Biochemist: A phenylalanine sits on a strand just ahead of the signature motif in our target, a GGDEF domain-containing protein from Eubacteriales, and a minibinder is modelled against that face.

Target: MIDIDNFKTINDTYGHLYGDYVLERISKTIINSLRQNDIVGRFGGDEFLIILPDTGKEEGHAVMGRVRQKVMDLKWEIDLVVTISGGVMEIEDDESTSLLKKLDQLLYSAKRKGKNLIEYKENSG

Starting binder: QKPKAQLLEFDPKEYQAPDGPFSDPTKEQVEELKKKIREAAKKVKNQAELVEAAMKELEEFARKFKNLSERKLKELFLDVMLEIAKILQQ

In silico complex, binder last:
Amino acid sequence: MIDIDNFKTINDTYGHLYGDYVLERISKTIINSLRQNDIVGRFGGDEFLIILPDTGKEEGHAVMGRVRQKVMDLKWEIDLVVTISGGVMEIEDDESTSLLKKLDQLLYSAKRKGKNLIEYKENSG
Amino acid sequence: QKPKAQLLEFDPKEYQAPDGPFSDPTKEQVEELKKKIREAAKKVKNQAELVEAAMKELEEFARKFKNLSERKLKELFLDVMLEIAKILQQ
């Protein structure tokens, strides 16, 4: 689960039309970083849900790390850096309610640690 | 050309009433939504058509249930995305 950092501020500073442009570029960046069978859902305006089928924990971490890096590296015609924060977990037998609760906790942790960060659920060995 | 991930878009503001008590669908009603998606999947030829059909079913469901909370709409959206993923793996 991914959220665009400071998206409200972007809208407030540069207007909603520019905010929509930011969303479009980030959506394309995410899609172009994923595989054919990967599924990207945008919820509301600035939240993304991503499913990586047949993808283990380490591969999922690498994919989402590349997505975060590619978003941060986007260049804008104005003096702007846009970042994302997120939470990543492997799905076992969880239902959507439980998944969202855990993902919300990971996302909250990423934002508390300074944003521009993907928080991963650790599985104790 | 290059295969790409499927993008789904769902705006909860279009499916919430401004006033009134929020409703929650039962587990049976959510399973019926998933069944409708699986049945629609039998009629489609590709991933883009599957996404379109699944989103149509979700949007009809959301319209019928008016006053769903944003959290419940996000749960339903994730349920639909997971159902699509299961279908694509078969």
């Amino acid at each position: 689960m991914i959220d665009i950092d400071n998206f409200k501020t972007i809208n407030d500073t540069y207007g909603h039309l520019y905010g929509d442009y930011v969303l479009e570029r980030i959506s394309k960046t995410i899609i172009n970083s994923l595989r054919q069978n990967d599924i990207v859902g945008r919820f509301g305006g600035d939240e993304f849900l991503i499913i990586l089928p047949d993808t283990g924990k380490e591969e999922g971490h690498a994919v989402m790390g590349r997505v975060r890096q590619k978003v941060m590296d986007l260049k804008w015609e104005i003096d702007l850096v846009v970042t994302i924060s997120g939470g990543v977990m492997e799905i076992e037998d969880d239902e959507s309610t439980s998944l969202l609760k855990k993902l919300d906790q990971l996302l909250y942790s990423a934002k508390r640690k300074g944003k521009n960060l993907i928080e991963y659920k650790e599985n104790s060995g | 050309q290059k295969p790409k991930a499927q993008l789904l878009e769902f705006d909860p503001k279009e499916y919430q009433a401004p006033d009134g008590p929020f409703s929650d669908p039962t587990k049976e009603q959510v399973e019926e939504l998933k069944k409708k998606i699986r049945e629609a999947a039998k009629k489609v030829k590709n991933q883009a058509e599957l996404v379109e059909a699944a989103m149509k079913e979700l949007e009809e469901f959301a319209r019928k249930f008016k006053n769903l909370s944003e959290r419940k709409l996000k749960e339903l959206f994730l349920d639909v995305m997971l159902e699509i993923a299961k279908i694509l793996q078969q």

Structural biologist: The structures and binding effects here are all model predictions, so experiments might disagree. The binder lays an extended N-terminal segment along the target's Val40 to Gly44. Its third helix covers the target's Phe43, Leu49 and Ile51 and reaches the helix bearing Leu100.

Biochemist: If the binder carried Gln6→Ser, Glu70→Gln, Phe77→Tyr and Met81→Tyr, would predicted binding get stronger?

Structural biologist: No, it would weaken sharply. Both tyrosines hydrogen-bond to the target's backbone, but binder Leu82 loses target Ile51, and Gln70 only grazes target Phe43. Larger, more polar rings may fit poorly over this hydrophobic sheet.

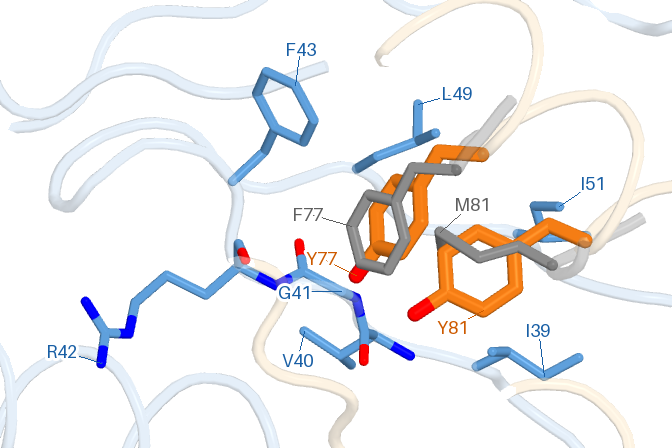
Met81→Tyr and Phe77→Tyr near target Val40, Gly41 and Arg42, with old side chains gray, new ones orange and target residues blue. These views use one predicted model apiece and draw its polar contacts as dashes; the discussion ignores those that don't recur across predictions.

Biochemist: How do Pro3→Leu, Lys4→Gln, Leu8→Ala and Arg71→Tyr alter the modelled interaction?

Structural biologist: It is diminished. Tyr71 still meets target Leu100 but cannot make arginine's salt bridge to target Asp104. Ala8 keeps its backbone pairing, and Gln4 adds a hydrogen bond to target Asn32. The bridge is one possible cost.

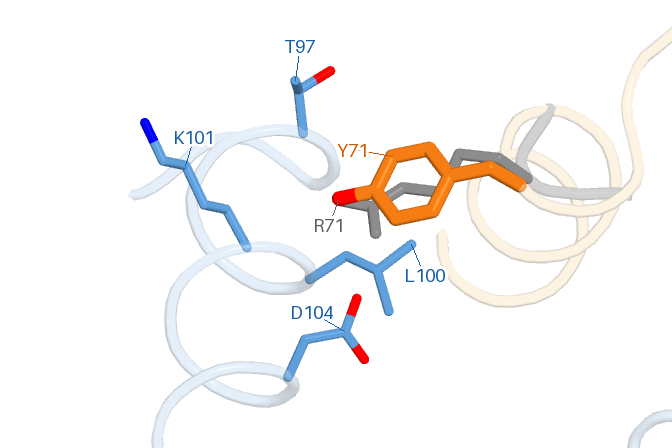
Arg71→Tyr beside target Leu100 and Asp104.

Biochemist: Is the mutant with Glu9→Lys, Glu70→Arg, Arg71→Ser and Leu88→Glu predicted to bind less well than the running best?

Structural biologist: No, about as well. Arg70 turns a like-charge encounter with target Glu47 into a salt bridge, while Lys9 does the reverse at target Arg42, and Ser71 gives up target Leu100 and Asp104. Gains and losses may cancel. The starting binder stays.

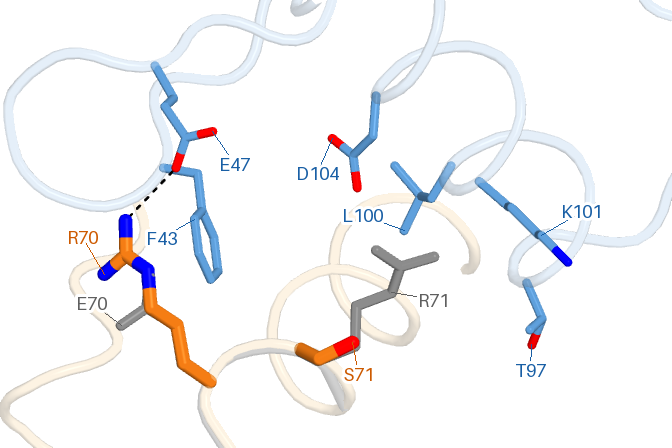
Glu70→Arg and Arg71→Ser near target Glu47, Leu100 and Asp104.

Biochemist: Do Arg71→Trp, Glu75→Val, Phe77→Trp and Met81→Phe weaken or strengthen the computed grip?

Structural biologist: They weaken it. The bigger rings at 77 and 81 reach no new target residues. Trp71 forfeits the bridge to target Asp104, and Val75 the hydrogen bond to target Thr97, so polar contacts go with little apparent return.

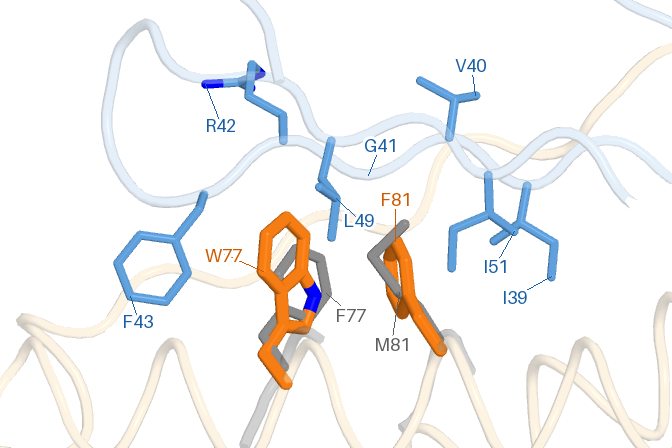
Met81→Phe and Phe77→Trp over target Ile39, Phe43 and Leu49.

Biochemist: Would Glu9→Tyr, Arg71→Phe, Phe77→Glu and Ala85→Trp tighten modelled binding?

Structural biologist: No, it would loosen. Trp85 reaches target Ile39, Ile51 and Pro53, but the bridges to target Arg42 and Asp104 vanish. Glu77 also loses target Leu49 and puts a charge on a greasy surface, which is probably costly.

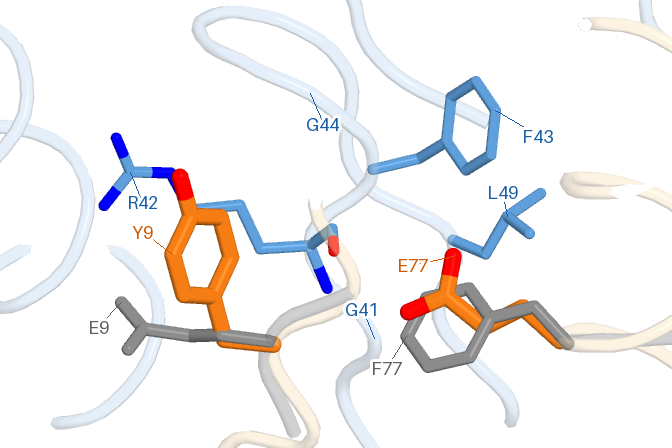
Phe77→Glu and Glu9→Tyr near target Arg42, Phe43 and Leu49.

Biochemist: What do Lys4→Ala, Leu7→Thr, Leu8→Glu and Gln89→Asn do to the predicted interaction?

Structural biologist: They diminish it. Ala4 no longer reaches target Ile31, Glu8 drops its backbone bond to target Val40, and Asn89 misses target Asp54. Thr7 keeps leucine's partners with less hydrophobic surface. The N-terminal segment seems to be coming loose.

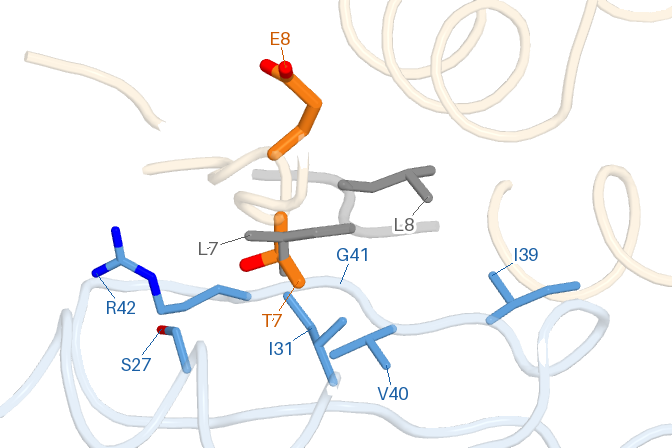
Leu7→Thr and Leu8→Glu beside target Ile31, Val40 and Arg42.

Biochemist: With Ala5→Pro, Asp19→Asn, Lys43→Ser and Ala85→Met, does the binder do less well in the predictions?

Structural biologist: No, it is predicted to bind better, and this mutant becomes the running best. Pro5 gives up alanine's backbone bond to target Arg35 but nestles among target Ile31, Leu34, Arg35, Gln36 and Val40, perhaps also stiffening the loop. Met85 rests on target Ile51 and Pro53, which alanine only brushed. Binder positions 19 and 43 lie off the interface. No mutation can take sole credit, and all are carried forward.

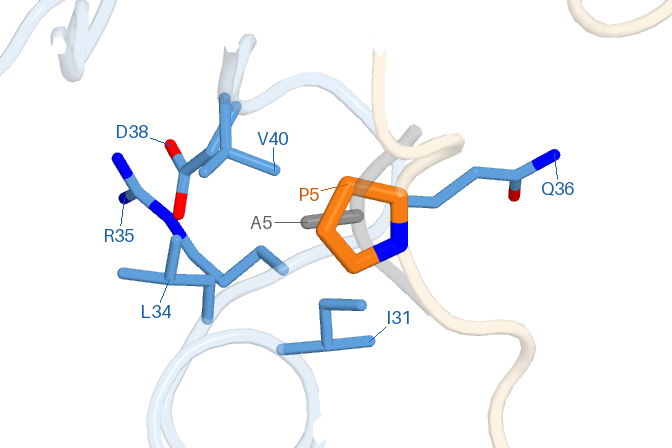
Ala5→Pro among target Ile31, Leu34, Gln36 and Val40.

Biochemist: Is the expected grip weaker or stronger with Glu75→Phe, Phe77→Tyr, Met81→Lys and Leu88→Phe?

Structural biologist: Much weaker. Lys81 hydrogen-bonds to the target's backbone but sets a charge among target Ile39, Leu49 and Ile51, a likely penalty. Phe75 loses the hydrogen bond to target Thr97, and Phe88 finds no partner.

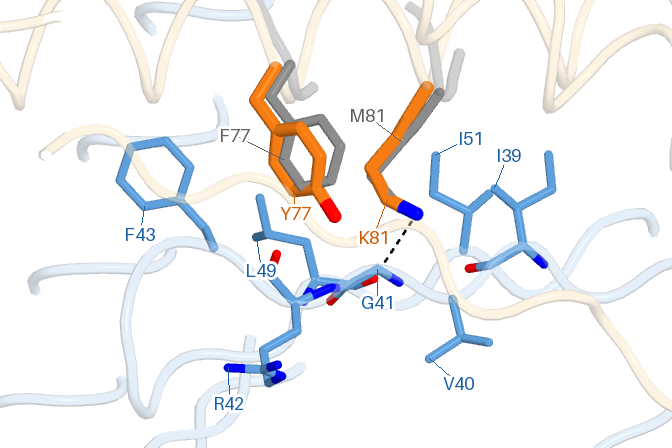
Met81→Lys and Phe77→Tyr near target Ile39, Arg42, Leu49 and Ile51.

Biochemist: If it carried Pro5→Tyr, Glu70→Trp, Arg71→Phe and Lys74→Trp, would computed binding get stronger?

Structural biologist: No, it would weaken instead. Trp74 spreads onto target Met1 and Leu49, but the salt bridges to target Glu47 and Asp104 go. Tyr5 merely skims target Gln36, leaving proline's niche. The added aromatic surface apparently cannot compensate.

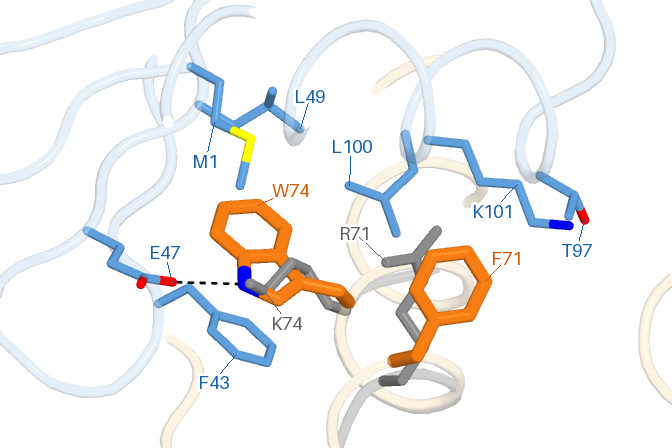
Lys74→Trp and Arg71→Phe near target Met1, Glu47 and Leu100.

Biochemist: How do Asp11→Glu, Lys27→Glu, Asp79→Pro and Leu82→Ile change the modelled interaction?

Structural biologist: It is diminished. Glu11 gains target Gly44, but Pro79 loses the hydrogen bond to target Ser96, Ile82 draws back from target Ile51, and binder Glu75 releases target Thr97. Proline may distort the third helix.

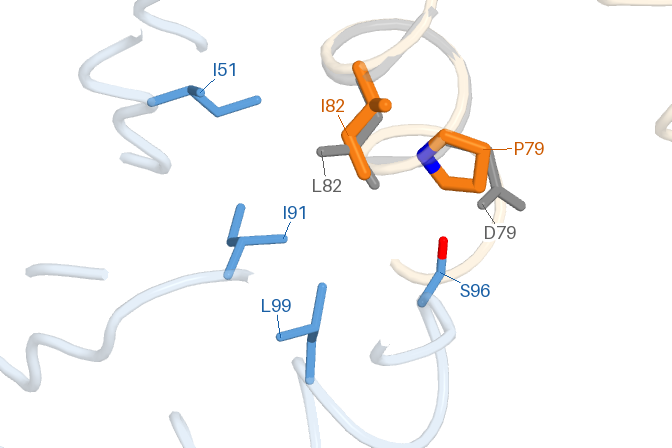
Leu82→Ile and Asp79→Pro beside target Ile51 and Ser96.

Biochemist: Is the Pro5→Ala, Leu8→Phe, Glu9→Lys and Gln47→Met mutant expected to bind less well than the running best?

Structural biologist: Yes, less well. Ala5 touches only target Asp38, Met47 loses the bond to target Gln36's backbone, and Lys9 faces the like charge of target Arg42. Phe8 adds contact with target Ile39. The result fits a role for proline without isolating it.

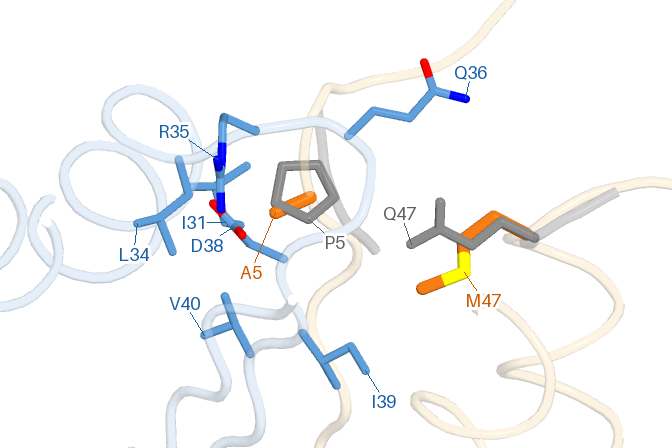
Pro5→Ala and Gln47→Met near target Gln36, Asp38 and Ile39.

Biochemist: Do Glu70→Tyr, Glu75→Ile, Leu78→Phe and Met81→Ala weaken or strengthen the predicted hold?

Structural biologist: They weaken it. Phe78 extends to target Leu49, Ile51 and Leu103, and Tyr70 bonds to target Gly44's backbone. But Ile75 loses target Thr97, and Ala81 retains only target Ile51, probably leaving a hollow.

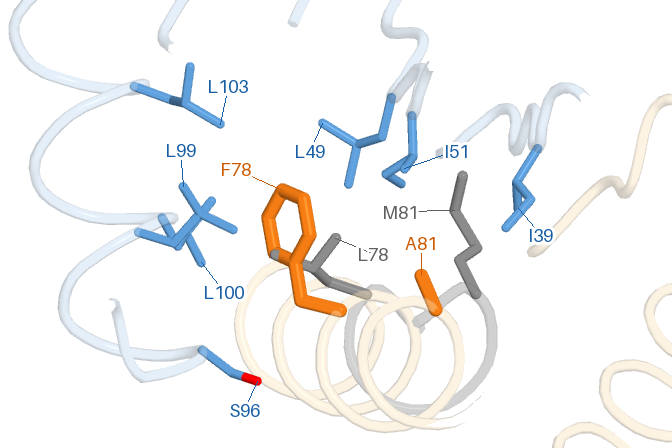
Leu78→Phe and Met81→Ala near target Leu49, Ile51 and Leu103.

Biochemist: Would Lys4→Tyr, Leu7→Trp, Phe10→Gln and Met85→Val improve modelled binding?

Structural biologist: No, it would fall steeply, and the binder shifts on the target. Trp7, Gln10 and Val85 all lose hold, including position 10's backbone pairing with target Arg42 and Gly44. Tyr4 finds target Ser27 and Arg42, but the shift makes blame hard to assign.

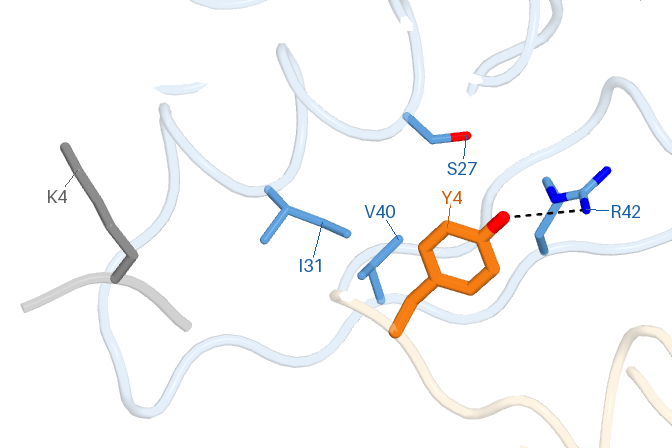
Lys4→Tyr near target Ser27, Ile31 and Arg42, with the old binder laid onto the new pose.

Biochemist: How is the computed interaction altered by Pro3→Leu, Gln6→Leu, Leu73→Phe and Ile84→Val?

Structural biologist: It is greatly diminished. Phe73 loses leucine's contact with target Phe43, and binder Lys4 lets go of target Asn32, although Leu6 gains a backbone bond to target Val40. These modest changes don't explain so large a drop.

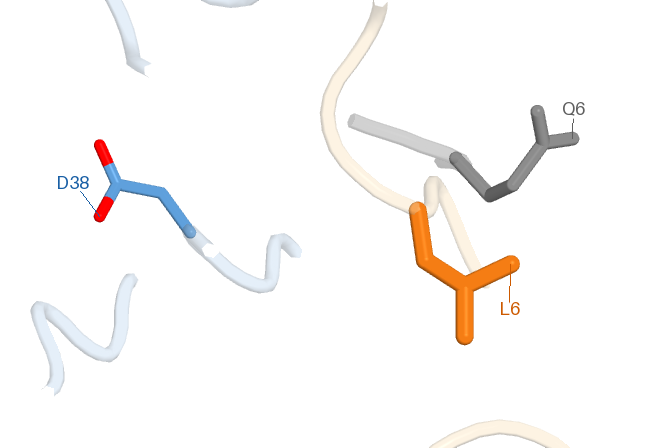
Gln6→Leu beside target Asp38.

Biochemist: Does the mutant with Leu8→Met, Leu73→Phe, Met81→Ile and Leu82→Ser have poorer predicted binding?

Structural biologist: Yes, far poorer. Ile81 loses target Val40, Gly41 and Leu49, and Ser82 abandons target Ile51, plausibly thinning the hydrophobic core of the interface. Phe73 does touch target Phe43 here, while binder Phe10 loses its bond to target Gly44.

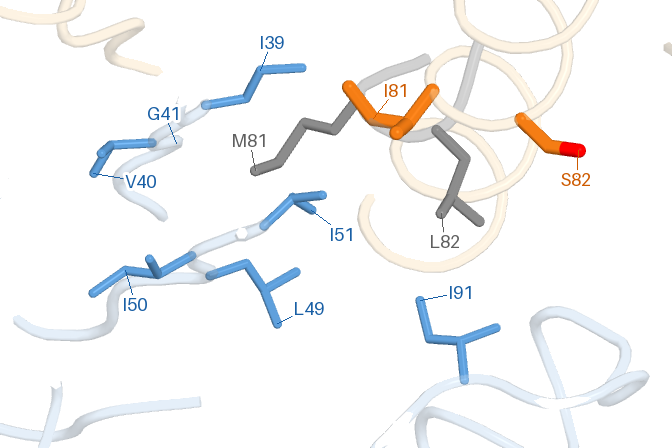
Met81→Ile and Leu82→Ser near target Ile39, Leu49 and Ile51.

Biochemist: Do Lys4→Gln, Phe10→Thr, Glu75→Tyr and Met85→Ile loosen or tighten the expected grip?

Structural biologist: They loosen it greatly. Thr10 adds hydrogen bonds to the target's backbone but loses target Gly44 and offers target Phe43 no ring. Tyr75 leaves target Leu100. Ile85, like valine earlier, misses target Ile51 and Pro53, suggesting that position needs reach.

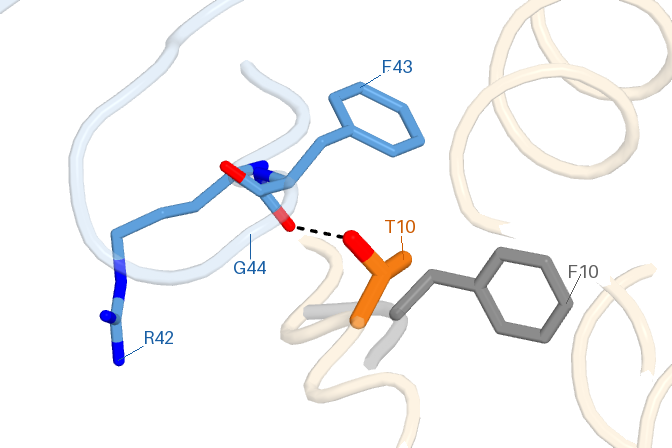
Phe10→Thr beside target Arg42, Phe43 and Gly44.

Biochemist: If the binder carried Glu70→Met, Arg71→Tyr, Leu73→Glu and Leu78→Asp, would predicted binding strengthen?

Structural biologist: No, it would weaken severely. Asp78 loses target Ser96 and Leu99 and sits against Leu100, while Glu73 lies against target Phe43. Shielding carboxylates from water with nonpolar neighbours is probably expensive. Tyr71 loses the target altogether.

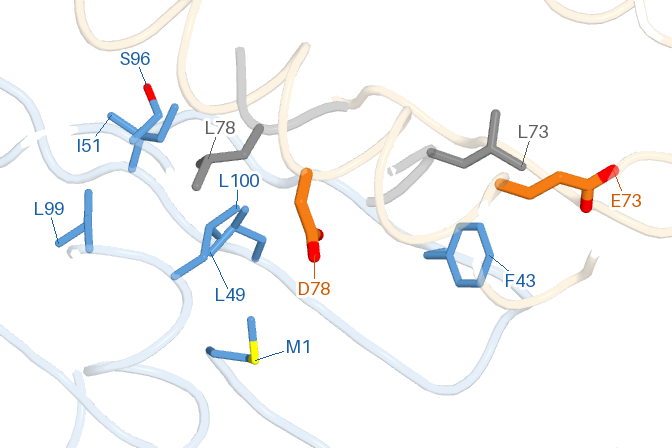
Leu78→Asp and Leu73→Glu near target Phe43, Leu99 and Leu100.

Biochemist: What happens to the modelled interaction with Leu7→Phe, Lys27→Ala, Phe77→Leu and Asp79→Glu?

Structural biologist: It is diminished. Leu77 keeps target Phe43 and Leu49 but loses Gly41 and Arg42; a flat ring may better cover the opening beside that glycine. Phe7 also leaves target Gly41, while Glu79 preserves the bond to target Ser96.

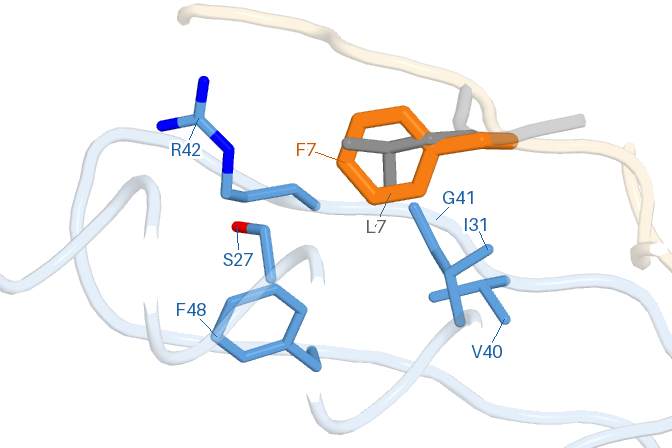
Leu7→Phe near target Ile31, Val40, Gly41 and Arg42.

Biochemist: Is the Lys2→Gly, Ala17→Asp, Gly20→Leu and Met81→Leu mutant predicted to bind less well than the running best?

Structural biologist: No, better, so these mutations are kept. Leu81 touches target Ile39 and Leu49, giving up methionine's contacts with Val40, Gly41 and Ile51. The other mutations lie off the interface, and binder Glu9 settles closer against target Arg42. The contacts don't explain the gain; leucine's preference for helices, or changes in the binder's loops, might contribute.

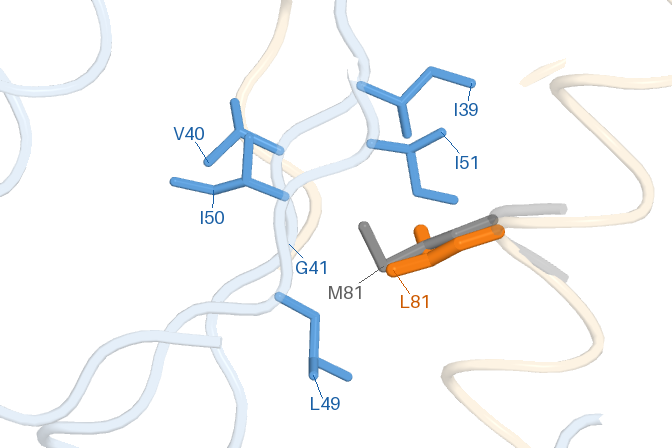
Met81→Leu beside target Ile39, Leu49 and Ile51.

Biochemist: Which design is best overall?

Structural biologist: That last mutant, which has a confidently modelled interface and is predicted to bind better than the starting binder.

Final binder: QGPKPQLLEFDPKEYQDPNLPFSDPTKEQVEELKKKIREAAKSVKNQAELVEAAMKELEEFARKFKNLSERKLKELFLDVLLEIMKILQQ

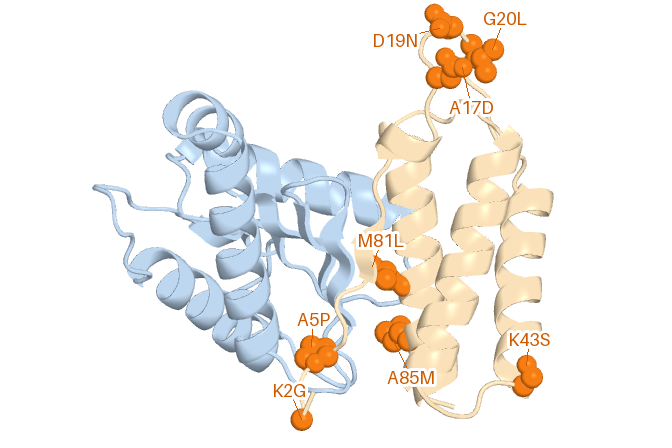
The final complex, with the target pale blue, the binder pale orange and side chains that differ from the start as orange spheres.

Biochemist: So what does this target want from a binder?

Structural biologist: Because the mutations come in groups, single preferences are inferences. The predictions favor a strand pairing through binder positions 8 and 10 with target Val40, Arg42 and Gly44, with Phe10 against target Phe43, and Pro5 and Leu7 beside target Ile31.

On the binder's third helix they favor well-fitted hydrophobic side chains: Leu73 and Phe77 at target Phe43, Leu78 at target Leu99 and Leu100, Leu81 or Met81 at target Ile39 and Leu49, and Leu82 and Met85 at target Ile51. Around the edge they retain binder Glu9, Arg71, Lys74 and Asp79, facing target Arg42, Asp104, Glu47 and Ser96 respectively, though some charges can be traded without a predicted loss.

They argue against charges in the hydrophobic centre, aromatic rings at binder position 81, shortened side chains at 10, 81, 82 or 85, and proline within the helix. Extra bulk or hydrogen bonds alone do not bring stronger predicted binding.